# Tuning a minibinder against Dipeptidase E

The target is Dipeptidase E from unclassified Bacillota, possibly a single domain of it.

Target sequence: MKINYMFSRIDRDKGFNDNQKKYIKEDIKNNMSITFIASLFDEYERNDTQVKEIINVFKNIDINFKEVHLIDNRVSKEDAYKYIEKTDIVYLMGGSPELEMKSIIEYNLFNILKDRNGITIGTSAGAMNQTDRVIYKDDFKNYELVDYQGLGFIDLNIYPHFDIDNKEYMDEVLEVSKYTRIIGLPNESFIRIKDNDIDFVGKHYFIENGVME

Starting binder sequence: ASKVVRAARAFVTGGLDPANRRPYTPEDREFYRQVARDPEVLAEIQRRLSLDDDDLESIHLALKEAYFEYDYAPPRPLTLEGFIRALEEAKR

Nothing here has been measured: every structure and every effect on binding is a computed prediction.

## Trial 1: R37I and D71N

Versus the starting design, the R37I/D71N variant is probably a far weaker binder. Originally, binder Arg37 forms a salt bridge with target Asp139 and a backbone hydrogen bond to Tyr143, while binder Asp71 pairs with target Arg9. The variant cannot be placed reliably. Removing both charges is a plausible cause, and the starting design remains the current lead.

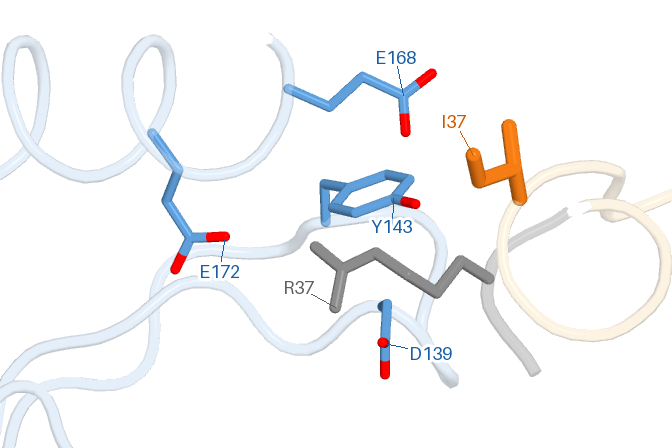
R37I overlaid on the earlier design's pose near target Asp139, Tyr143, Glu168 and Glu172, with the old side chain gray, the new one orange and target residues blue. Dashes in these pictures mark polar contacts in a single prediction; some don't hold up in repeat predictions, and the text doesn't count them.

## Trial 2: R9W and L61V

R9W and L61V together are expected to raise affinity. Binder Arg9, in helix 1, lies against target Arg46, positive beside positive; Trp9 ends that pairing without forming a lasting contact. In helix 4, the shorter Val61 keeps leucine's contacts with target Leu40 and Ser96 and adds Gly95. The binder's N-terminus also meets target Asp42 and Glu43. Less repulsion, a closer fit or both could be responsible, and this variant becomes the current lead.

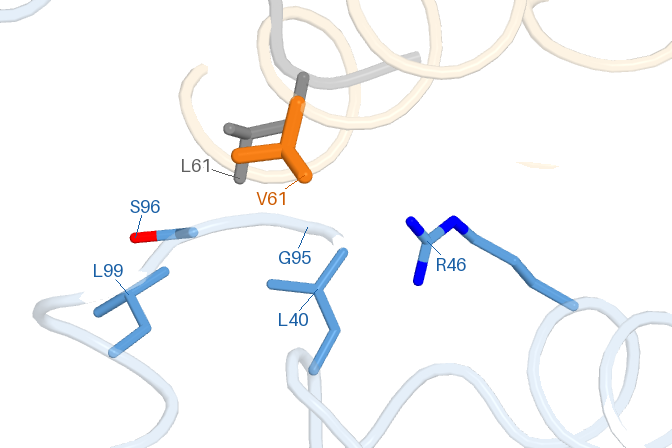
L61V among target Leu40, Arg46, Gly95, Ser96 and Leu99.

## Trial 3: V5A and E57Q

Our calculations indicate that V5A with E57Q is neutral toward complex formation. Shrinking binder Val5 leaves only a glancing contact with target Glu43. Binder Gln57 rests against target Leu99 and Phe140 as glutamate does, without the negative charge near Asp138. The effects may be small or may cancel, and neither substitution is kept.

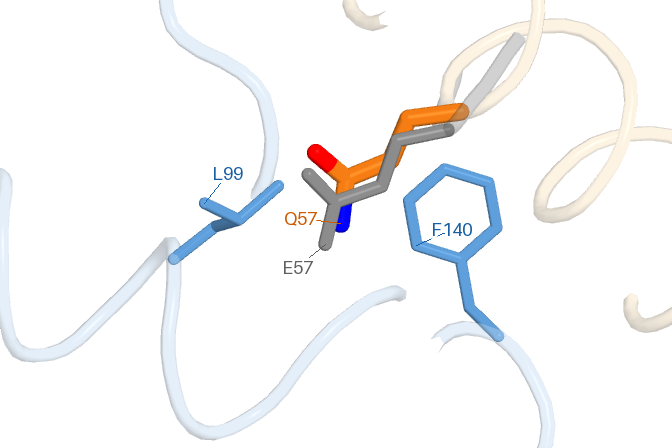
E57Q beside target Leu99 and Phe140.

## Trial 4: A1L and E69H

As a result of A1L and E69H, much of the predicted affinity is lost. In the current lead, binder Ala1 makes a backbone hydrogen bond with target Asp42, and binder Glu69 lies against target Arg9 and Arg12. No dependable complex emerges for the variant, which is dropped. Histidine probably suits those arginines less than an acid does, though the bulkier N-terminus may also matter.

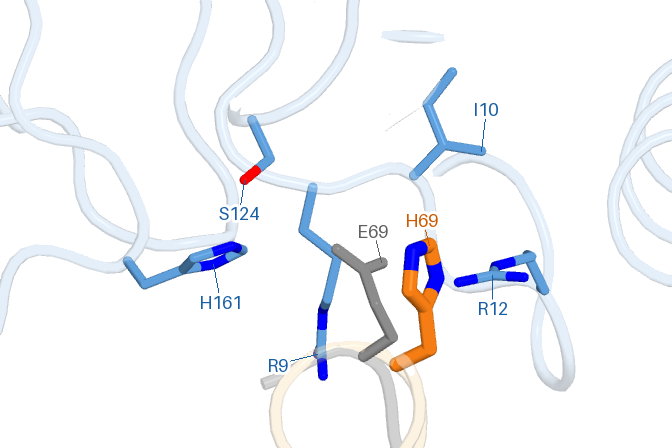
E69H overlaid on the earlier design's pose near target Arg9, Arg12 and His161.

## Trial 5: D38N and K91Q

When D38N and K91Q are modeled, the complex is stabilized. Binder residue 38, in a loop, goes from no regular contact to brushing target Tyr143, while residue 91 in helix 5 stays off the interface. Contacts do little to explain the gain, especially as binder Val5 and Val61 lose target Glu43 and Ser96, respectively. Both substitutions enter the current lead.

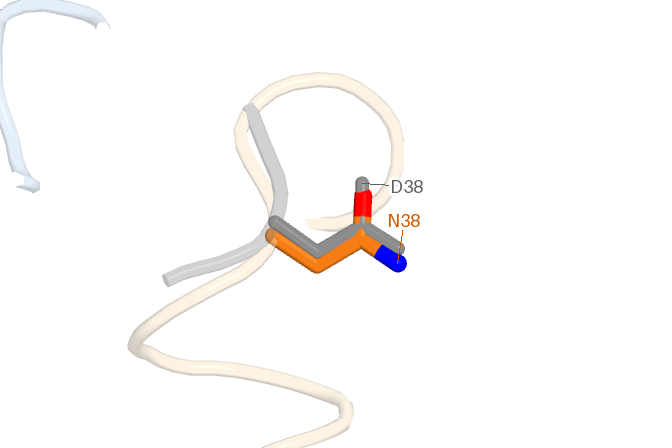
D38N, with no target residue close enough to draw.

## Trial 6: R37E and H60F

Versus the current lead, the R37E/H60F variant is probably a much weaker binder. Binder Arg37 now bridges to target Asp139, Glu168 and Glu172, so a glutamate would face three like charges. Phenylalanine also cannot reproduce binder His60's hydrogen bond to Asp139. The variant's placement is uncertain, with charge repulsion a likely contributor, and it is discarded.

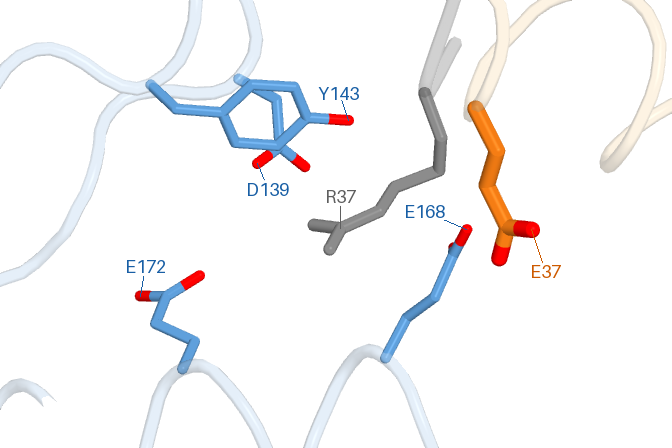
R37E with target Asp139, Tyr143, Glu168 and Glu172.

## Trial 7: V61S and D71Q

V61S and D71Q are expected to lower affinity sharply. Binder Ser61 still touches target Leu40 but loses Gly95. Binder Gln71 trades the salt bridge with target Arg9 for simple contact and a hydrogen bond to Asn187, while binder Tyr70 loses its hydrogen bond to target Arg12. New backbone hydrogen bonds nearby apparently cannot make up for the lost packing and charge pairing, so the current lead stands.

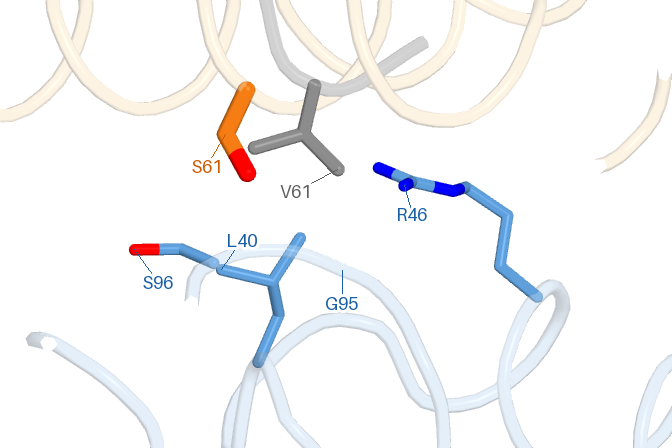
V61S near target Leu40, Arg46, Gly95 and Ser96.

## Trial 8: P39Y and F68L

Our calculations indicate that P39Y with F68L strongly disfavors complex formation. In the current lead, binder Pro39 in helix 3 nestles against target Asn142 and Tyr143, and binder Phe68 against target His161. The variant finds no convincing position and is set aside. Exchanging a compact, rigid proline for tyrosine could disturb the fit, but the two substitutions cannot be separated.

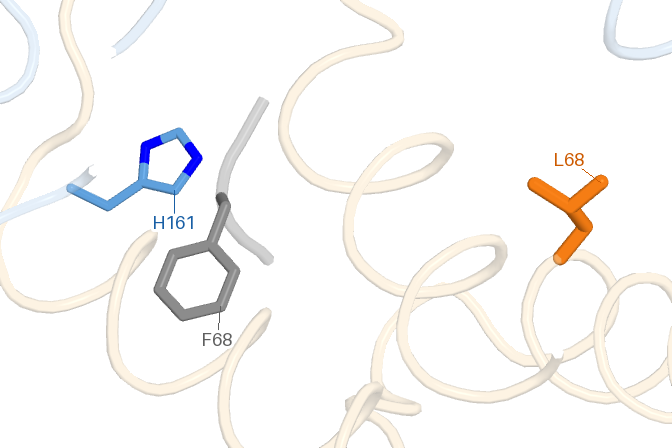
F68L overlaid on the earlier design's pose beside target His161.

## Trial 9: V61L and Q91K

With V61L and Q91K, both returns to starting residues, predicted affinity is lost. Binder Leu61 touches target Leu40 and Ser96 instead of Leu40 and Gly95, and binder Arg37 loses its bridge to target Glu172. Residue 91 remains out of contact, which suggests, without proving, that valine is the better fit at 61. The current lead keeps Val61 and Gln91.

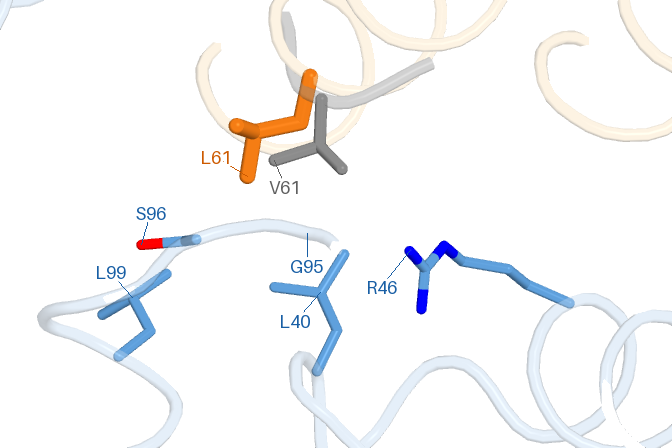
V61L among target Leu40, Arg46, Gly95, Ser96 and Leu99.

## Trial 10: R21I and E57R

When R21I and E57R are modeled, the complex is essentially unaffected. Binder Ile21 gives up arginine's salt bridge with target Asp13. Binder Arg57 gains one with target Asp138 and still lies against Leu99 and Phe140, but sits near the positive Lys141. Gains and losses may balance, and neither substitution is carried forward.

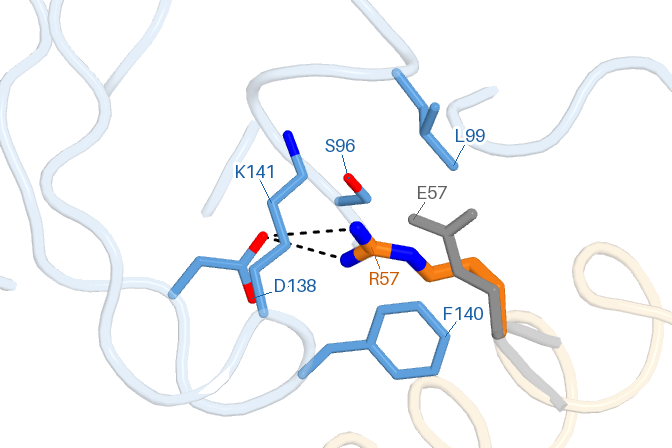
E57R with target Leu99, Asp138, Phe140 and Lys141.

## Trial 11: R37K and H60N

Versus the current lead, the R37K/H60N variant is probably an equally good binder. Binder Lys37 retains the bridge to target Asp139 and the backbone hydrogen bond to Tyr143, but not the bridges to Glu168 and Glu172. Binder Asn60 stays against target Phe140 without histidine's hydrogen bond to Asp139. The lost interactions therefore look dispensable while 37 stays positive. The current lead is unchanged.

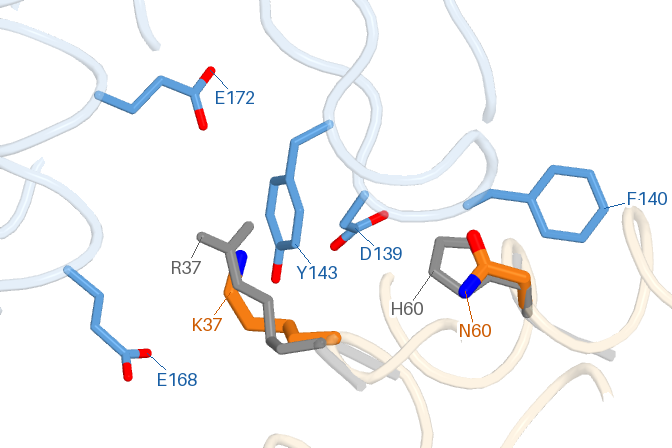
R37K and H60N with target Asp139, Phe140, Tyr143, Glu168 and Glu172.

## Trial 12: P39T and E65W

P39T and E65W are expected to reduce affinity greatly. Binder Glu65 forms salt bridges with target Arg12 and Arg46; tryptophan touches both, plus Gln50, Gly94 and Gly95, but offers no charge. Binder Thr39 loses target Tyr143 and only grazes Asp139 and Asn142. The broad tryptophan surface seems unable to offset these losses, and the pair is rejected.

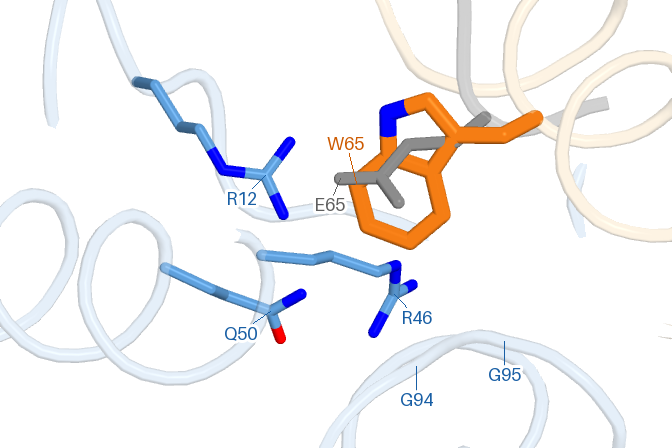
E65W among target Arg12, Arg46, Gln50, Gly94 and Gly95.

## Trial 13: N38Q and K64E

Our calculations indicate that N38Q with K64E heavily disfavors complex formation. Binder Lys64 pairs with target Asp139, whereas binder Asn38 only skims target Tyr143. The variant has no trustworthy bound arrangement and is dropped. Turning a salt bridge into a meeting of two acids seems a likelier cause than lengthening an amide.

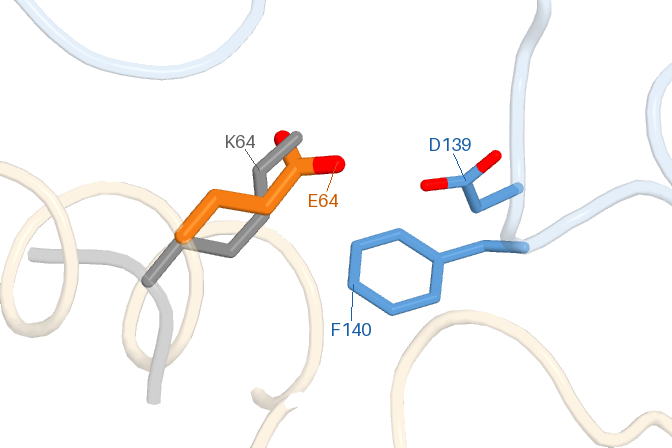
K64E beside target Asp139 and Phe140.

## Trial 14: R6V and Y72K

As a result of R6V and Y72K, predicted affinity is neither gained nor lost. Binder residue 6 just reaches target Glu45 as either arginine or valine, and binder Lys72 makes lighter contact with target Asp13 than tyrosine does. Both positions appear peripheral. Neither substitution is adopted.

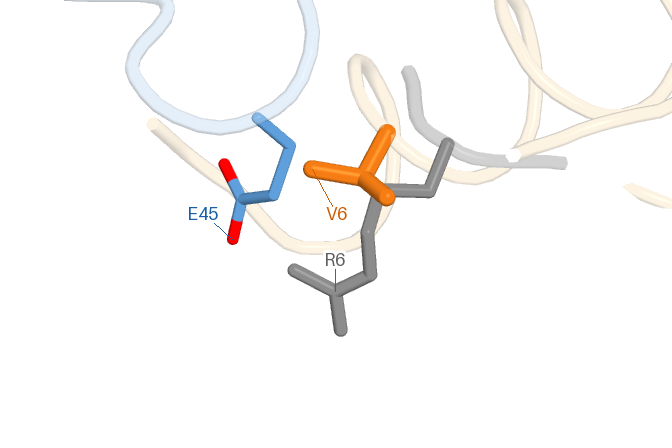
R6V beside target Glu45.

## Trial 15: A1H and Y32K

When A1H and Y32K are modeled, the complex is about as stable as before. Binder Ala1 lies against target Glu43, while His1 only brushes Asp42 and Glu43. Binder residue 32 has no persistent contact in either form. The N-terminus can apparently accept a larger residue, but the current lead stays.

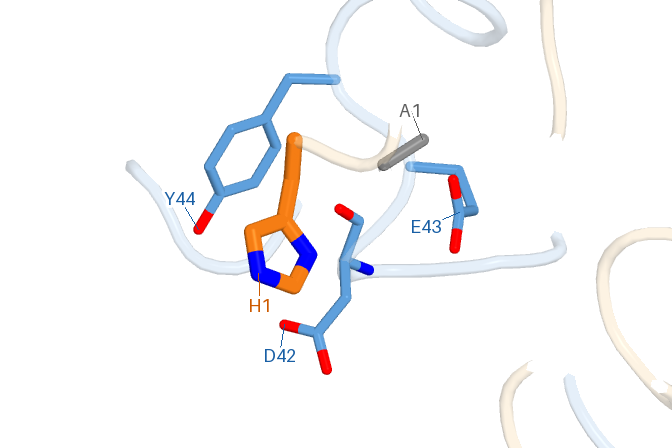
A1H near target Asp42, Glu43 and Tyr44.

## Trial 16: P39T and H60L

Versus the current lead, the P39T/H60L variant is probably a far weaker binder. It replaces binder Pro39, which lies against target Asn142 and Tyr143, and binder His60, which meets target Asp139 and Phe140. It cannot be positioned with confidence and is discarded. Since Asn60 is tolerated without the Asp139 hydrogen bond, losing proline or burying that acid against leucine are more plausible explanations.

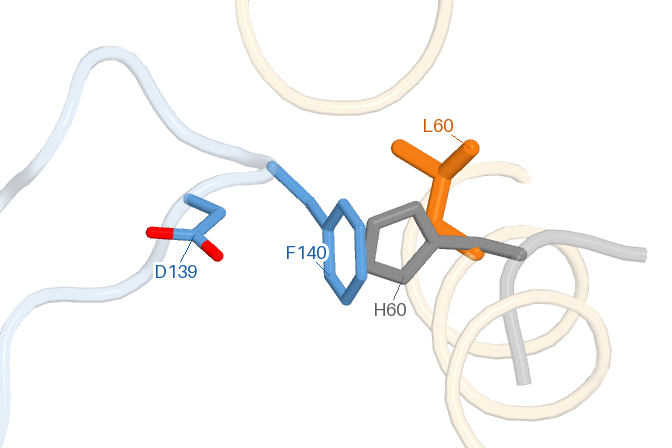
H60L beside target Asp139 and Phe140.

## Trial 17: N38T and S58G

N38T and S58G are expected to lower affinity. Binder Gly58 loses serine's hydrogen bond to target Glu43, and binder Thr38 loses the faint contact with target Tyr143. Glycine may also loosen helix 4, which carries much of the interface. Neither substitution is kept.

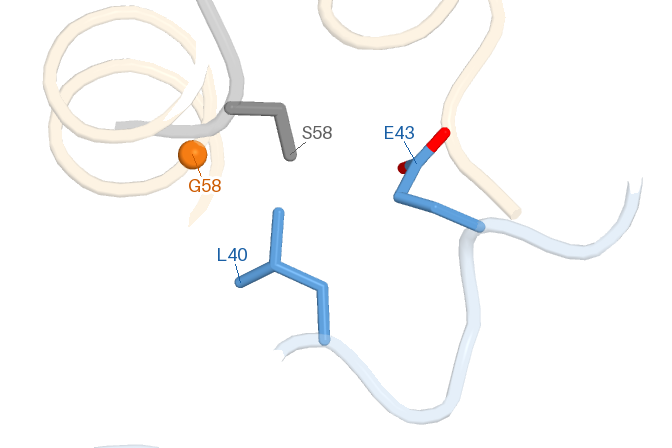
S58G near target Leu40 and Glu43.

## Trial 18: F68Q and P77E

Our calculations indicate that F68Q with P77E favors complex formation. Binder Gln68 rests against target His161 just as phenylalanine does, and binder residue 77 remains in a loop without target contact. A polar side chain may suit the histidine better, but the contacts do not explain the gain. This variant becomes the current lead.

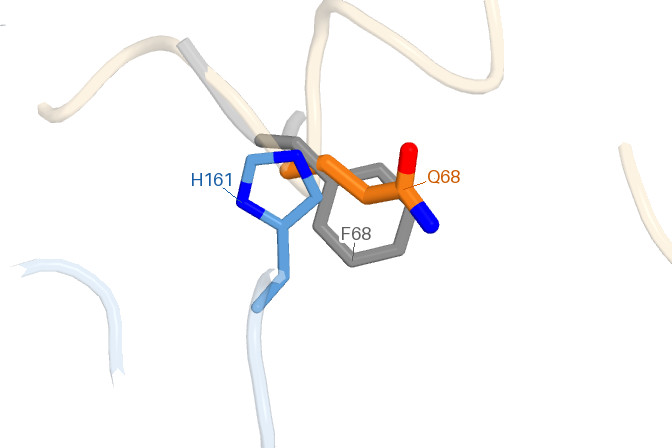
F68Q beside target His161.

## The final design

The best design overall carries R9W, D38N, L61V, F68Q, P77E and K91Q. It is predicted to bind far better than the starting design, with a confidently modeled interface.

Final binder sequence: ASKVVRAAWAFVTGGLDPANRRPYTPEDREFYRQVARNPEVLAEIQRRLSLDDDDLESIHVALKEAYQEYDYAPPRELTLEGFIRALEEAQR

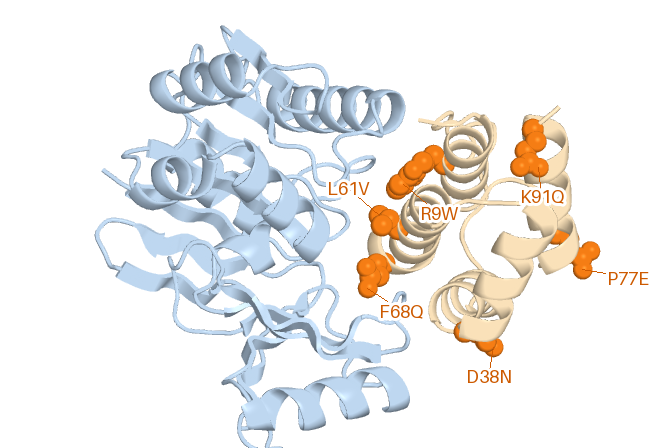
The final complex, with the target pale blue, the binder pale orange and side chains that differ from the start as orange spheres.

## What this target wants from a binder

Because substitutions come in pairs, these preferences are inferences. Above all, the predictions favor matching charges. Binder positions 37 and 64 should be positive to face target Asp139, with arginine or lysine acceptable at 37. Acids at binder positions 65, 69 and 71 suit target Arg46, Arg12 and Arg9, respectively.

For close packing, the predictions favor binder Val61 against target Leu40 and Gly95, and binder Pro39 against target Asn142 and Tyr143. Binder Ser58 supplies a hydrogen bond to target Glu43, and histidine or asparagine at binder position 60 fits against target Phe140. Glutamine serves at binder position 68 beside target His161, while binder Trp9 rests on target Arg46 in the final model without repelling it. Binder position 57 tolerates negative, neutral and positive side chains.

The predictions argue against acids facing target Asp139 and against neutralizing the binder acids that meet the target's arginines. Replacing binder Pro39, or putting a hydrophobic residue at 60, serine or leucine at 61, or glycine at 58, also accompanies weaker predicted binding.